Client: What surface of the target does this nanobody cover?

Consultant: A largely hydrophobic face, formed mostly by strands, on a Spirochaetota protein containing the N-terminal domain of an ATP synthase F1 delta/epsilon subunit. Every structure and binding effect here comes from a model's predictions, with nothing measured.

Client: Here are the sequences, each numbered consecutively, without antibody numbering.

Target: MNEFRLVISSCLQIVYEGNVNYCGITTPDGSLGIEAHHEPFFALLREKSEIILKSGSNTRTIQAASGFLSFNENSCLIAAEVL

Starting nanobody: QVKLQESGGGLVQPGGSLRLSCASSVPVFTFNIVGWYRQAPGKQRELVAGIASNGNAKYADSVKGRFTISRDDAKNTVFLQMNSLTTEDTAVYYCNAVSYANGEVSHYWGQGTQVTVSS

The two are predicted to dock like this:
């Protein structure tokens, strides 16, 4: 399965860590999805938006107040204030 | 021990400019993300701008076109140039850095620098 490493970190703790095949976010310019082997990417999360992640057939949604997403070398870091 | 120190805040007239600095005790290119946040009295802390390790920058809508984040690797410093300031920009500004390595995420915060926009 085409997967990438996803880490979602709030201030003092990891909220999610695992391999996923999809991560969806909303930016001020609209919603977008990230899949494995995406080109390097940096984004700002829209205030009070959802992070959608898919691992296998499972879908999980995490509410974010604000944050950043950085994707490099098949690894995605989201540094966010999570609700 | 990683340390971040903000500077460059102060009192400025509406329409004026300030440049904030976030000096790091380690090379700033080693952080995955360096960001500026601000908190006005009685309000929640809000995200202002961020810069990735490759230099790509993003901005909150409230500051887009007026603020510029930049990085000087030789000085181990991240800057926030603030132009066309309004009273709504009055806040304590905080530098934040995030690193992820070896399965570990670290967050670092400075102590903040006060920006006051007042006639």
């Amino acid at each position: 399965m085409n997967e990438f490493r996803l880490v979602i970190s709030s201030c003092l703790q990891i909220v999610y860590e695992g391999n996923v095949n999809y991560c969806g976010i909303t930016t001020p310019d609209g919603s977008l999805g990230i899949e494995a082997h995406h080109e390097p990417f940096f984004a700002l999360l829209r205030e009070k938006s959802e992070i959608i992640l898919k691992s296998g057939s499972n879908t999980r949604t995490i509410q974010a107040a604000s944050g950043f997403l950085s994707f490099n070398e098949n690894s995605c870091l989201i540094a966010a204030e999570v609700l | 021990q990683v340390k971040l120190q903000e500077s460059g805040g102060g009192l400025v007239q509406p329409g004026g400019s300030l440049r904030l600095s976030c000096a790091s005790s380690v090379p700033v290119f080693t952080f995955n993300i360096v960001g500026w946040y601000r908190q006005a009295p009685g309000k929640q802390r809000e995200l202002v701008a961020g810069i990735a390790s490759n230099g790509n920058a993003k901005y909150a809508d409230s500051v887009k076109g007026r603020f510029t984040i930049s990085r000087d690797d030789a000085k181990n410093t991240v800057f926030l140039q603030m132009n066309s300031l309004t009273t709504e920009d009055t806040a304590v500004y905080y530098c934040n850095a995030v690193s992820y390595a070896n399965g570990e995420v670290s967050h670092y915060w400075g102590q903040g620098t006060q920006v006051t926009v007042s006639s």

The first design makes Y100->W and G103->L in the binder's CDR3.

Consultant: Y100 rests on target V7, while G103 grazes target I14 and E17. The pair is predicted to boost binding and becomes the incumbent. W100 spreads across target R5, V7, S75, C76 and L77. L103 finds no lasting contact, so the broader ring is the likelier cause, though it is not isolated.

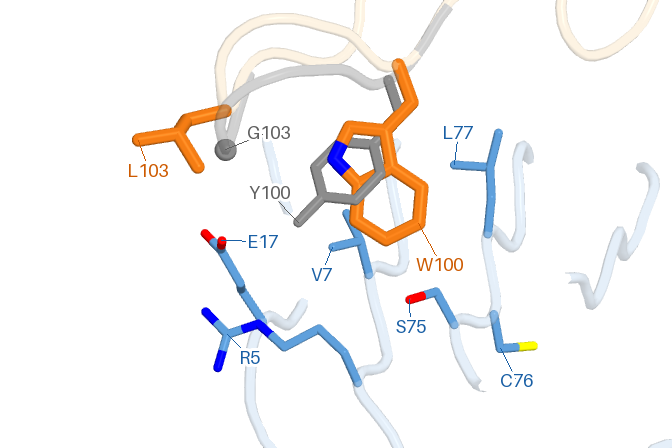
Y100->W and G103->L near target R5, V7 and L77, with old side chains gray, new ones orange and target residues blue. Each close-up shows one of several predicted models, with close polar atoms joined by dashes; only those that persist from model to model count as bonds in the text.

Client: What about K58->E in CDR2 with H107->F?

Consultant: K58 lies against target F42 and L44. H107 hydrogen-bonds to target S9 and the S10 backbone, and touches C11 and A79. This design is far inferior by the score. F107 still packs there but cannot make those bonds, and E58 brings negative charge near target D29. Either could be responsible.

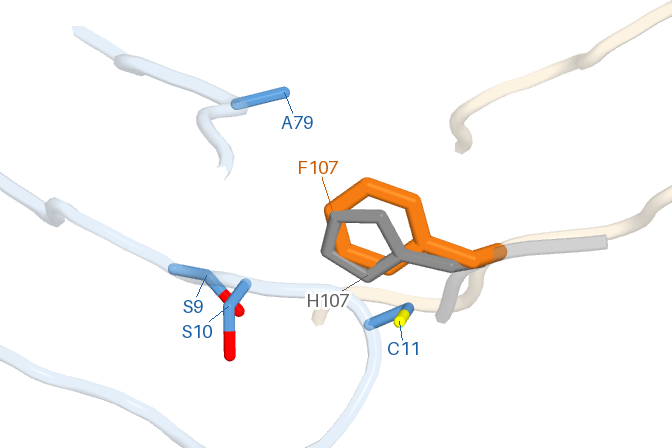
H107->F beside target S9, S10, C11 and A79.

Client: And H107->W alone?

Consultant: It replaces the same histidine, bonded to target S9 and S10. The model finds it more likely to bind, so it joins the incumbent. W107 keeps both hydrogen bonds and extends its packing to target S9 and A80. Tryptophan probably suits this partly polar site by combining a ring NH with a wide surface.

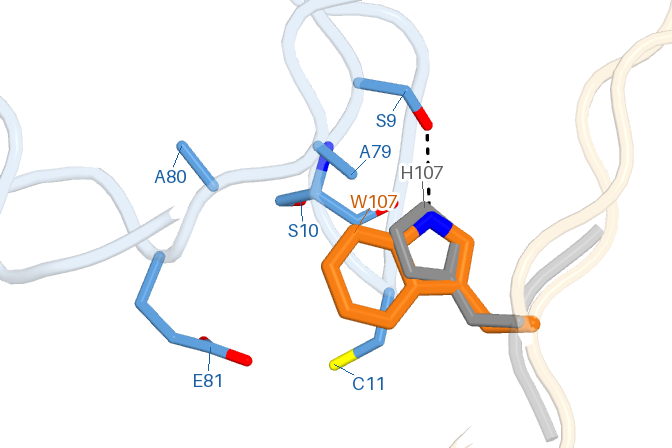
H107->W with target S9, S10, C11, A79 and A80.

Client: How does V105->I fare?

Consultant: V105, in CDR3, contacts target S9, I14 and L77. The substitution is predicted to diminish binding. Isoleucine reaches target V7 but loses L77, suggesting that the shorter valine fits better.

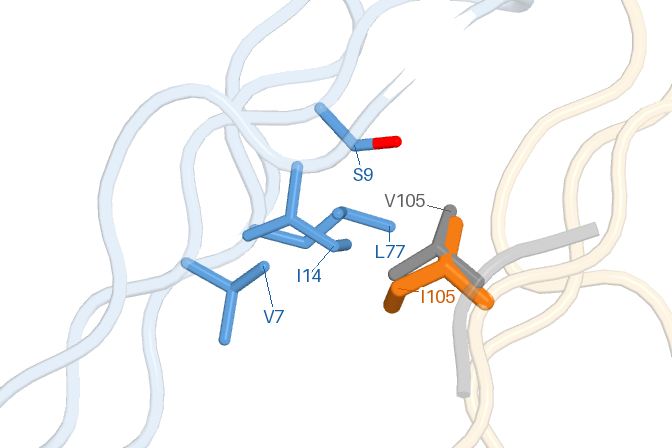
V105->I among target V7, S9, I14 and L77.

Client: Suppose we combine W100->F and W107->A.

Consultant: W100 covers the target patch around V7 and L77, and W107 the one around S9 and A79. The change is predicted to be very harmful. F100 retains only target V7 and L77, A107 touches just L12, and binder V105 slips off L77. Lost packing and hydrogen bonds probably both matter.

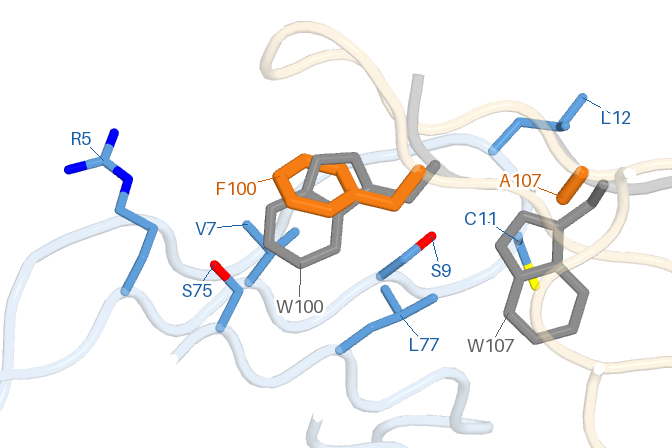
W100->F and W107->A near target V7, S9, L12 and L77.

Client: What if those positions take W100->Y and W107->N?

Consultant: The outgoing rings reach as far as target C76 and A80, respectively. This design is much less likely to bind, by the model. Y100 hydrogen-bonds to target R5, and N107 to S9 and the C11 backbone, but packing shrinks at both positions. Polar contacts apparently cannot make up for the tryptophans' surface.

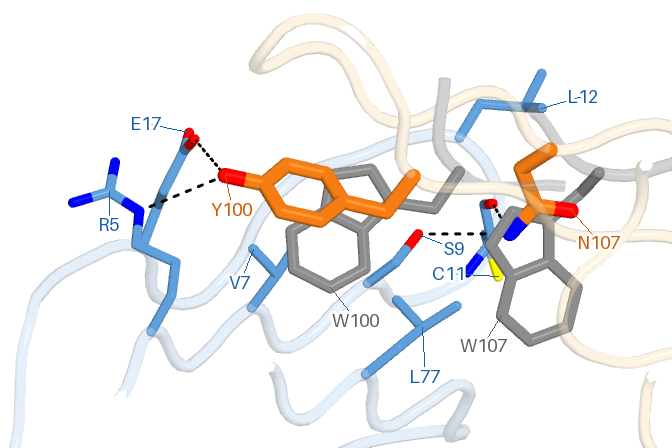
W100->Y and W107->N near target R5, V7, S9 and C11.

Client: Next is I33->M in CDR1, with L103->G.

Consultant: I33 sits on target F42, F68 and S70, while L103 has no consistent partner. The design is superior by the score, and both substitutions carry forward. M33 adds target L69 and L77, and binder L47 gains a backbone hydrogen bond to target S66, although some neighbouring contacts fade. The restored glycine has no steady contact either, so methionine's flexible reach is the plausible, unproven explanation.

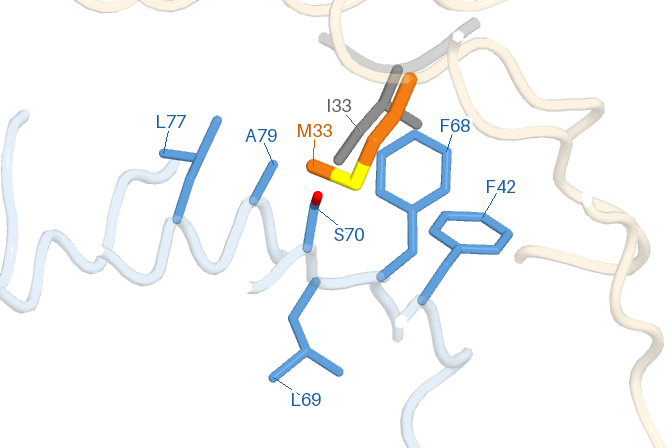
I33->M against target F42, F68, L69, S70 and L77.

Client: How about M33->T and W107->Y?

Consultant: M33 spans target F42 to L77, and W107 bonds to target S9 and S10. Together the substitutions are predicted to diminish binding sharply. T33 holds only target F42 and F68. Y107 bonds to target S9 but gives up A80 and the S10 bond. Reduced coverage at either site could account for it.

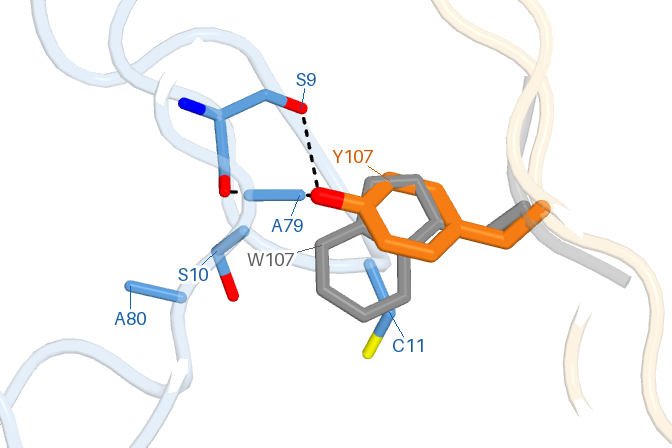
W107->Y beside target S9, S10, C11, A79 and A80.

Client: What do V34->L and Y59->I do?

Consultant: V34 only brushes target F68, and Y59 skims target P28 and L44. The pair is predicted to be harmless, with no real gain, so the incumbent stays. Both replacements remain just as peripheral, which probably explains it.

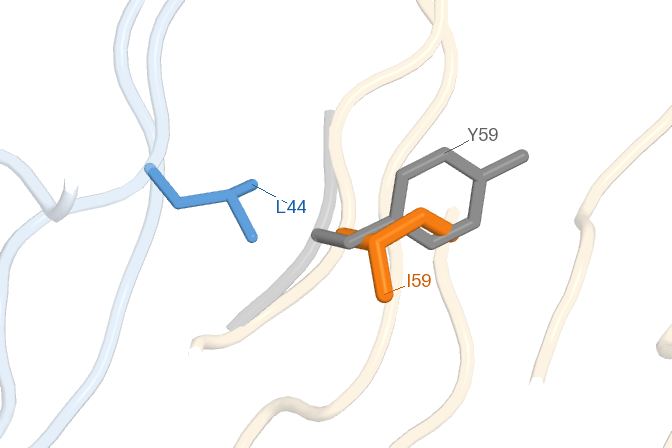
Y59->I near target L44.

Client: And G50->T in CDR2?

Consultant: G50 makes only glancing contact with target F42, L44 and F68. By the score, this design is far inferior. T50 presses on target F42, while binder M33 loses target L69, S70 and L77. A side chain here may keep the two faces from settling together.

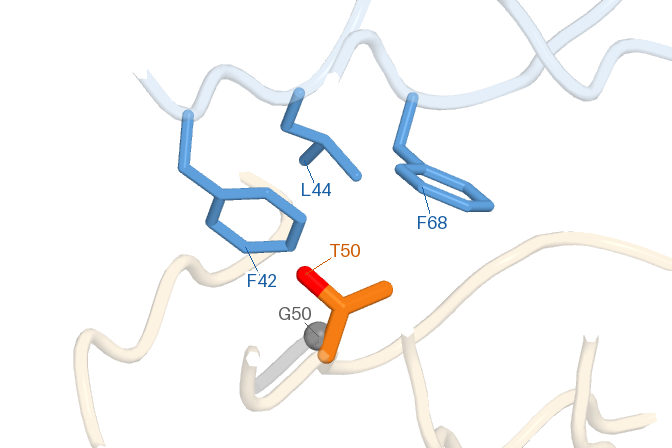
G50->T facing target F42, L44 and F68.

Client: What happens with G50->I?

Consultant: It replaces that same glycine facing target F42. It is predicted to be harmful, though less so than threonine. I50 contacts target F42 and L44, and binder M33 loses the same partners. Crowding may affect both variants, with isoleucine's hydrophobic contact recovering some of the cost.

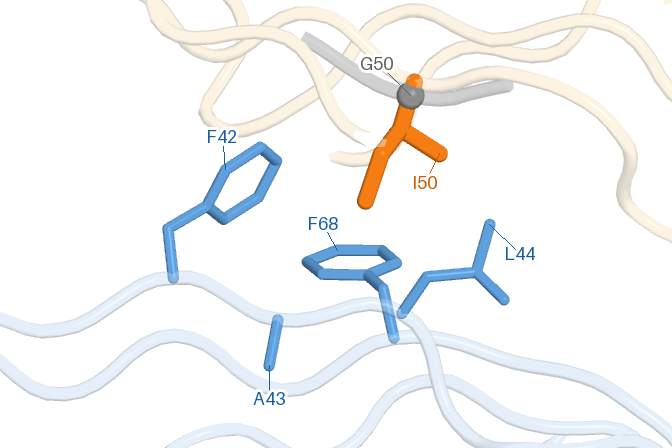
G50->I with target F42, A43, L44 and F68.

Client: Consider A52->V with K58->F.

Consultant: Both original residues lean on target F42. The model rates this design less likely to bind. Both replacements keep that contact and F58 adds target L44, but binder M33 again loses reach. Extra bulk around F42 may shift the fit, though neither substitution can be singled out.

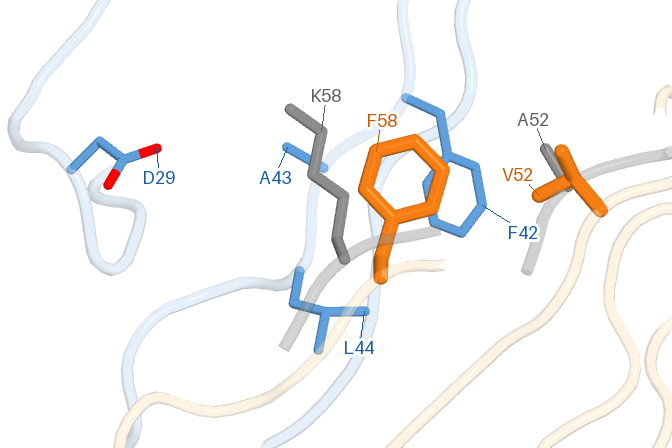
A52->V and K58->F around target F42, A43 and L44.

Client: And K58->H by itself?

Consultant: K58 touches target F42 in the incumbent. The score is essentially level, so lysine stays. H58 adds target L44, and binder N32 picks up target F68 and L77. M33 loses the same contacts as before, so that loss alone cannot explain the earlier declines.

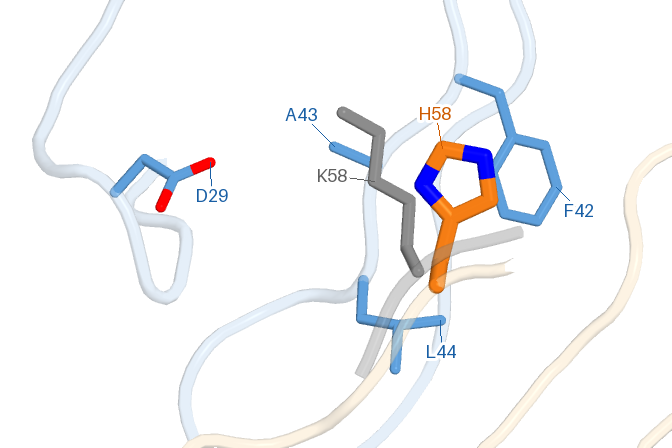
K58->H near target D29, F42, A43 and L44.

Client: What about V98->K in CDR3?

Consultant: V98 nestles against target F68 and A79. Lysine is predicted to be severely harmful. The model cannot place this nanobody reliably, so there are no new contacts to read. Burying a long, charged side chain on a hydrophobic patch is the likely problem.

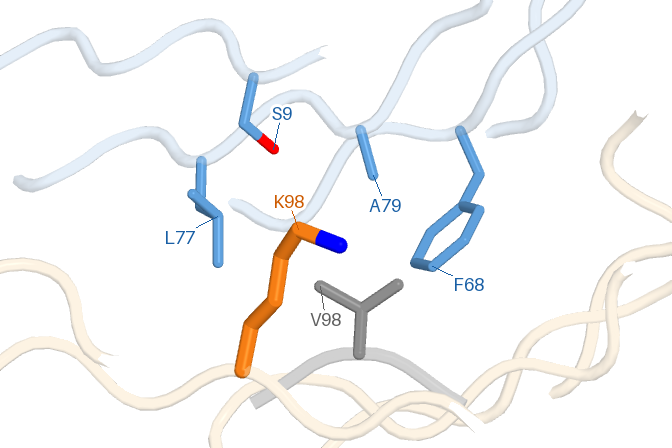
V98->K near target S9, F68, L77 and A79.

Client: How do I51->Y and A52->E compare?

Consultant: I51 hardly meets target F42, whereas A52 rests on it. Predicted binding is about unchanged, and neither substitution is kept. Y51 stays marginal, while E52 keeps F42 and hydrogen-bonds to target S70 and N72. Those bonds may merely repay the cost of taking a charge out of water.

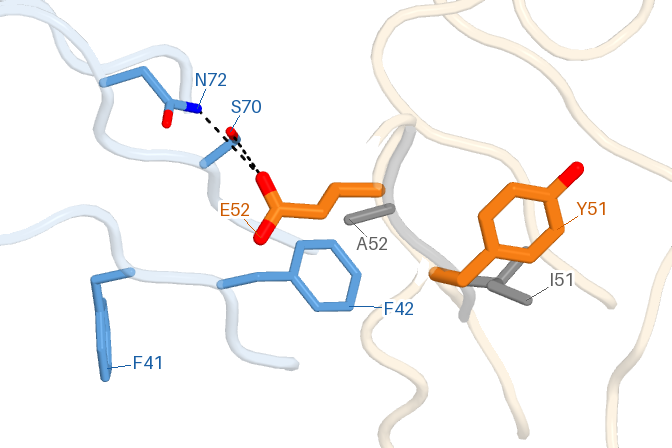
I51->Y and A52->E near target F42, S70 and N72.

Client: And G35->A with Y59->S?

Consultant: G35 lightly touches target F68, and Y59 is at the fringe of target P28 and L44. The design is inferior by the score. A35 now packs against F68, S59 only skims L44, and binder L47 loses its bond to target S66. The added methyl may nudge the binder, but other contacts appear too, leaving the cause unclear.

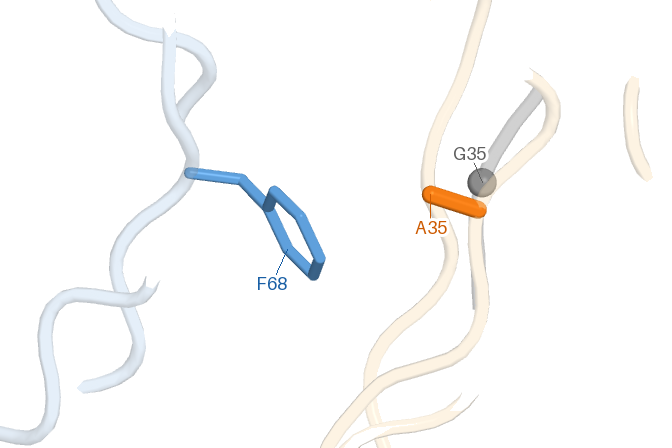
G35->A beside target F68.

Client: What of A52->F with W107->S?

Consultant: A52 contacts target F42, and W107 covers target S9 through C11, plus A79 and A80. This design is far less likely to bind, by the model, and yields no dependable pose. Serine removes the broad ring and phenylalanine may crowd F42, but both explanations are inference.

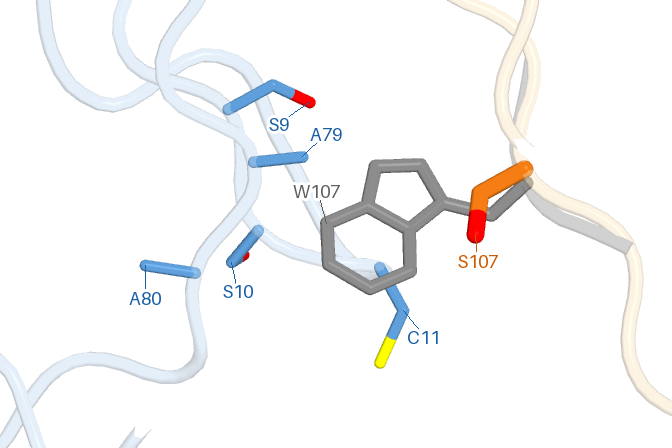
W107->S, laid onto the incumbent's pose, with target S9, S10, C11, A79 and A80.

Client: Which design is best overall?

Consultant: The incumbent carrying I33->M, Y100->W and H107->W, with G103 restored. It is far superior to the start by the score, and its predicted interface is confident.

Final nanobody: QVKLQESGGGLVQPGGSLRLSCASSVPVFTFNMVGWYRQAPGKQRELVAGIASNGNAKYADSVKGRFTISRDDAKNTVFLQMNSLTTEDTAVYYCNAVSWANGEVSWYWGQGTQVTVSS

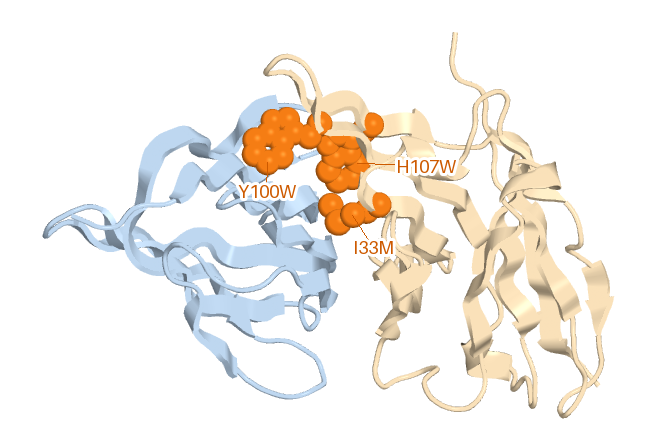
The final complex, with the target pale blue, the binder pale orange and side chains differing from the start as orange spheres.

Client: So what does this target want from a binder?

Consultant: The predictions favor broad, close-fitting hydrophobic coverage. That means tryptophan at binder position 100 over target V7 and L77, and another at 107, where it both packs and hydrogen-bonds around target S9 and S10. They favor flexible methionine at 33 across target F42, F68 and L77, and compact valines at 98 and 105. In the framework, L47 covers target L44 and F68, while R45 and K64 form salt bridges with target E81 and D29.

They disfavor a side chain at binder position 50, lysine at 98 and isoleucine at 105. Combinations that shrink either tryptophan, put negative charge near target D29 or enlarge G35 also fare poorly in the model, although the blame there cannot be assigned to one substitution.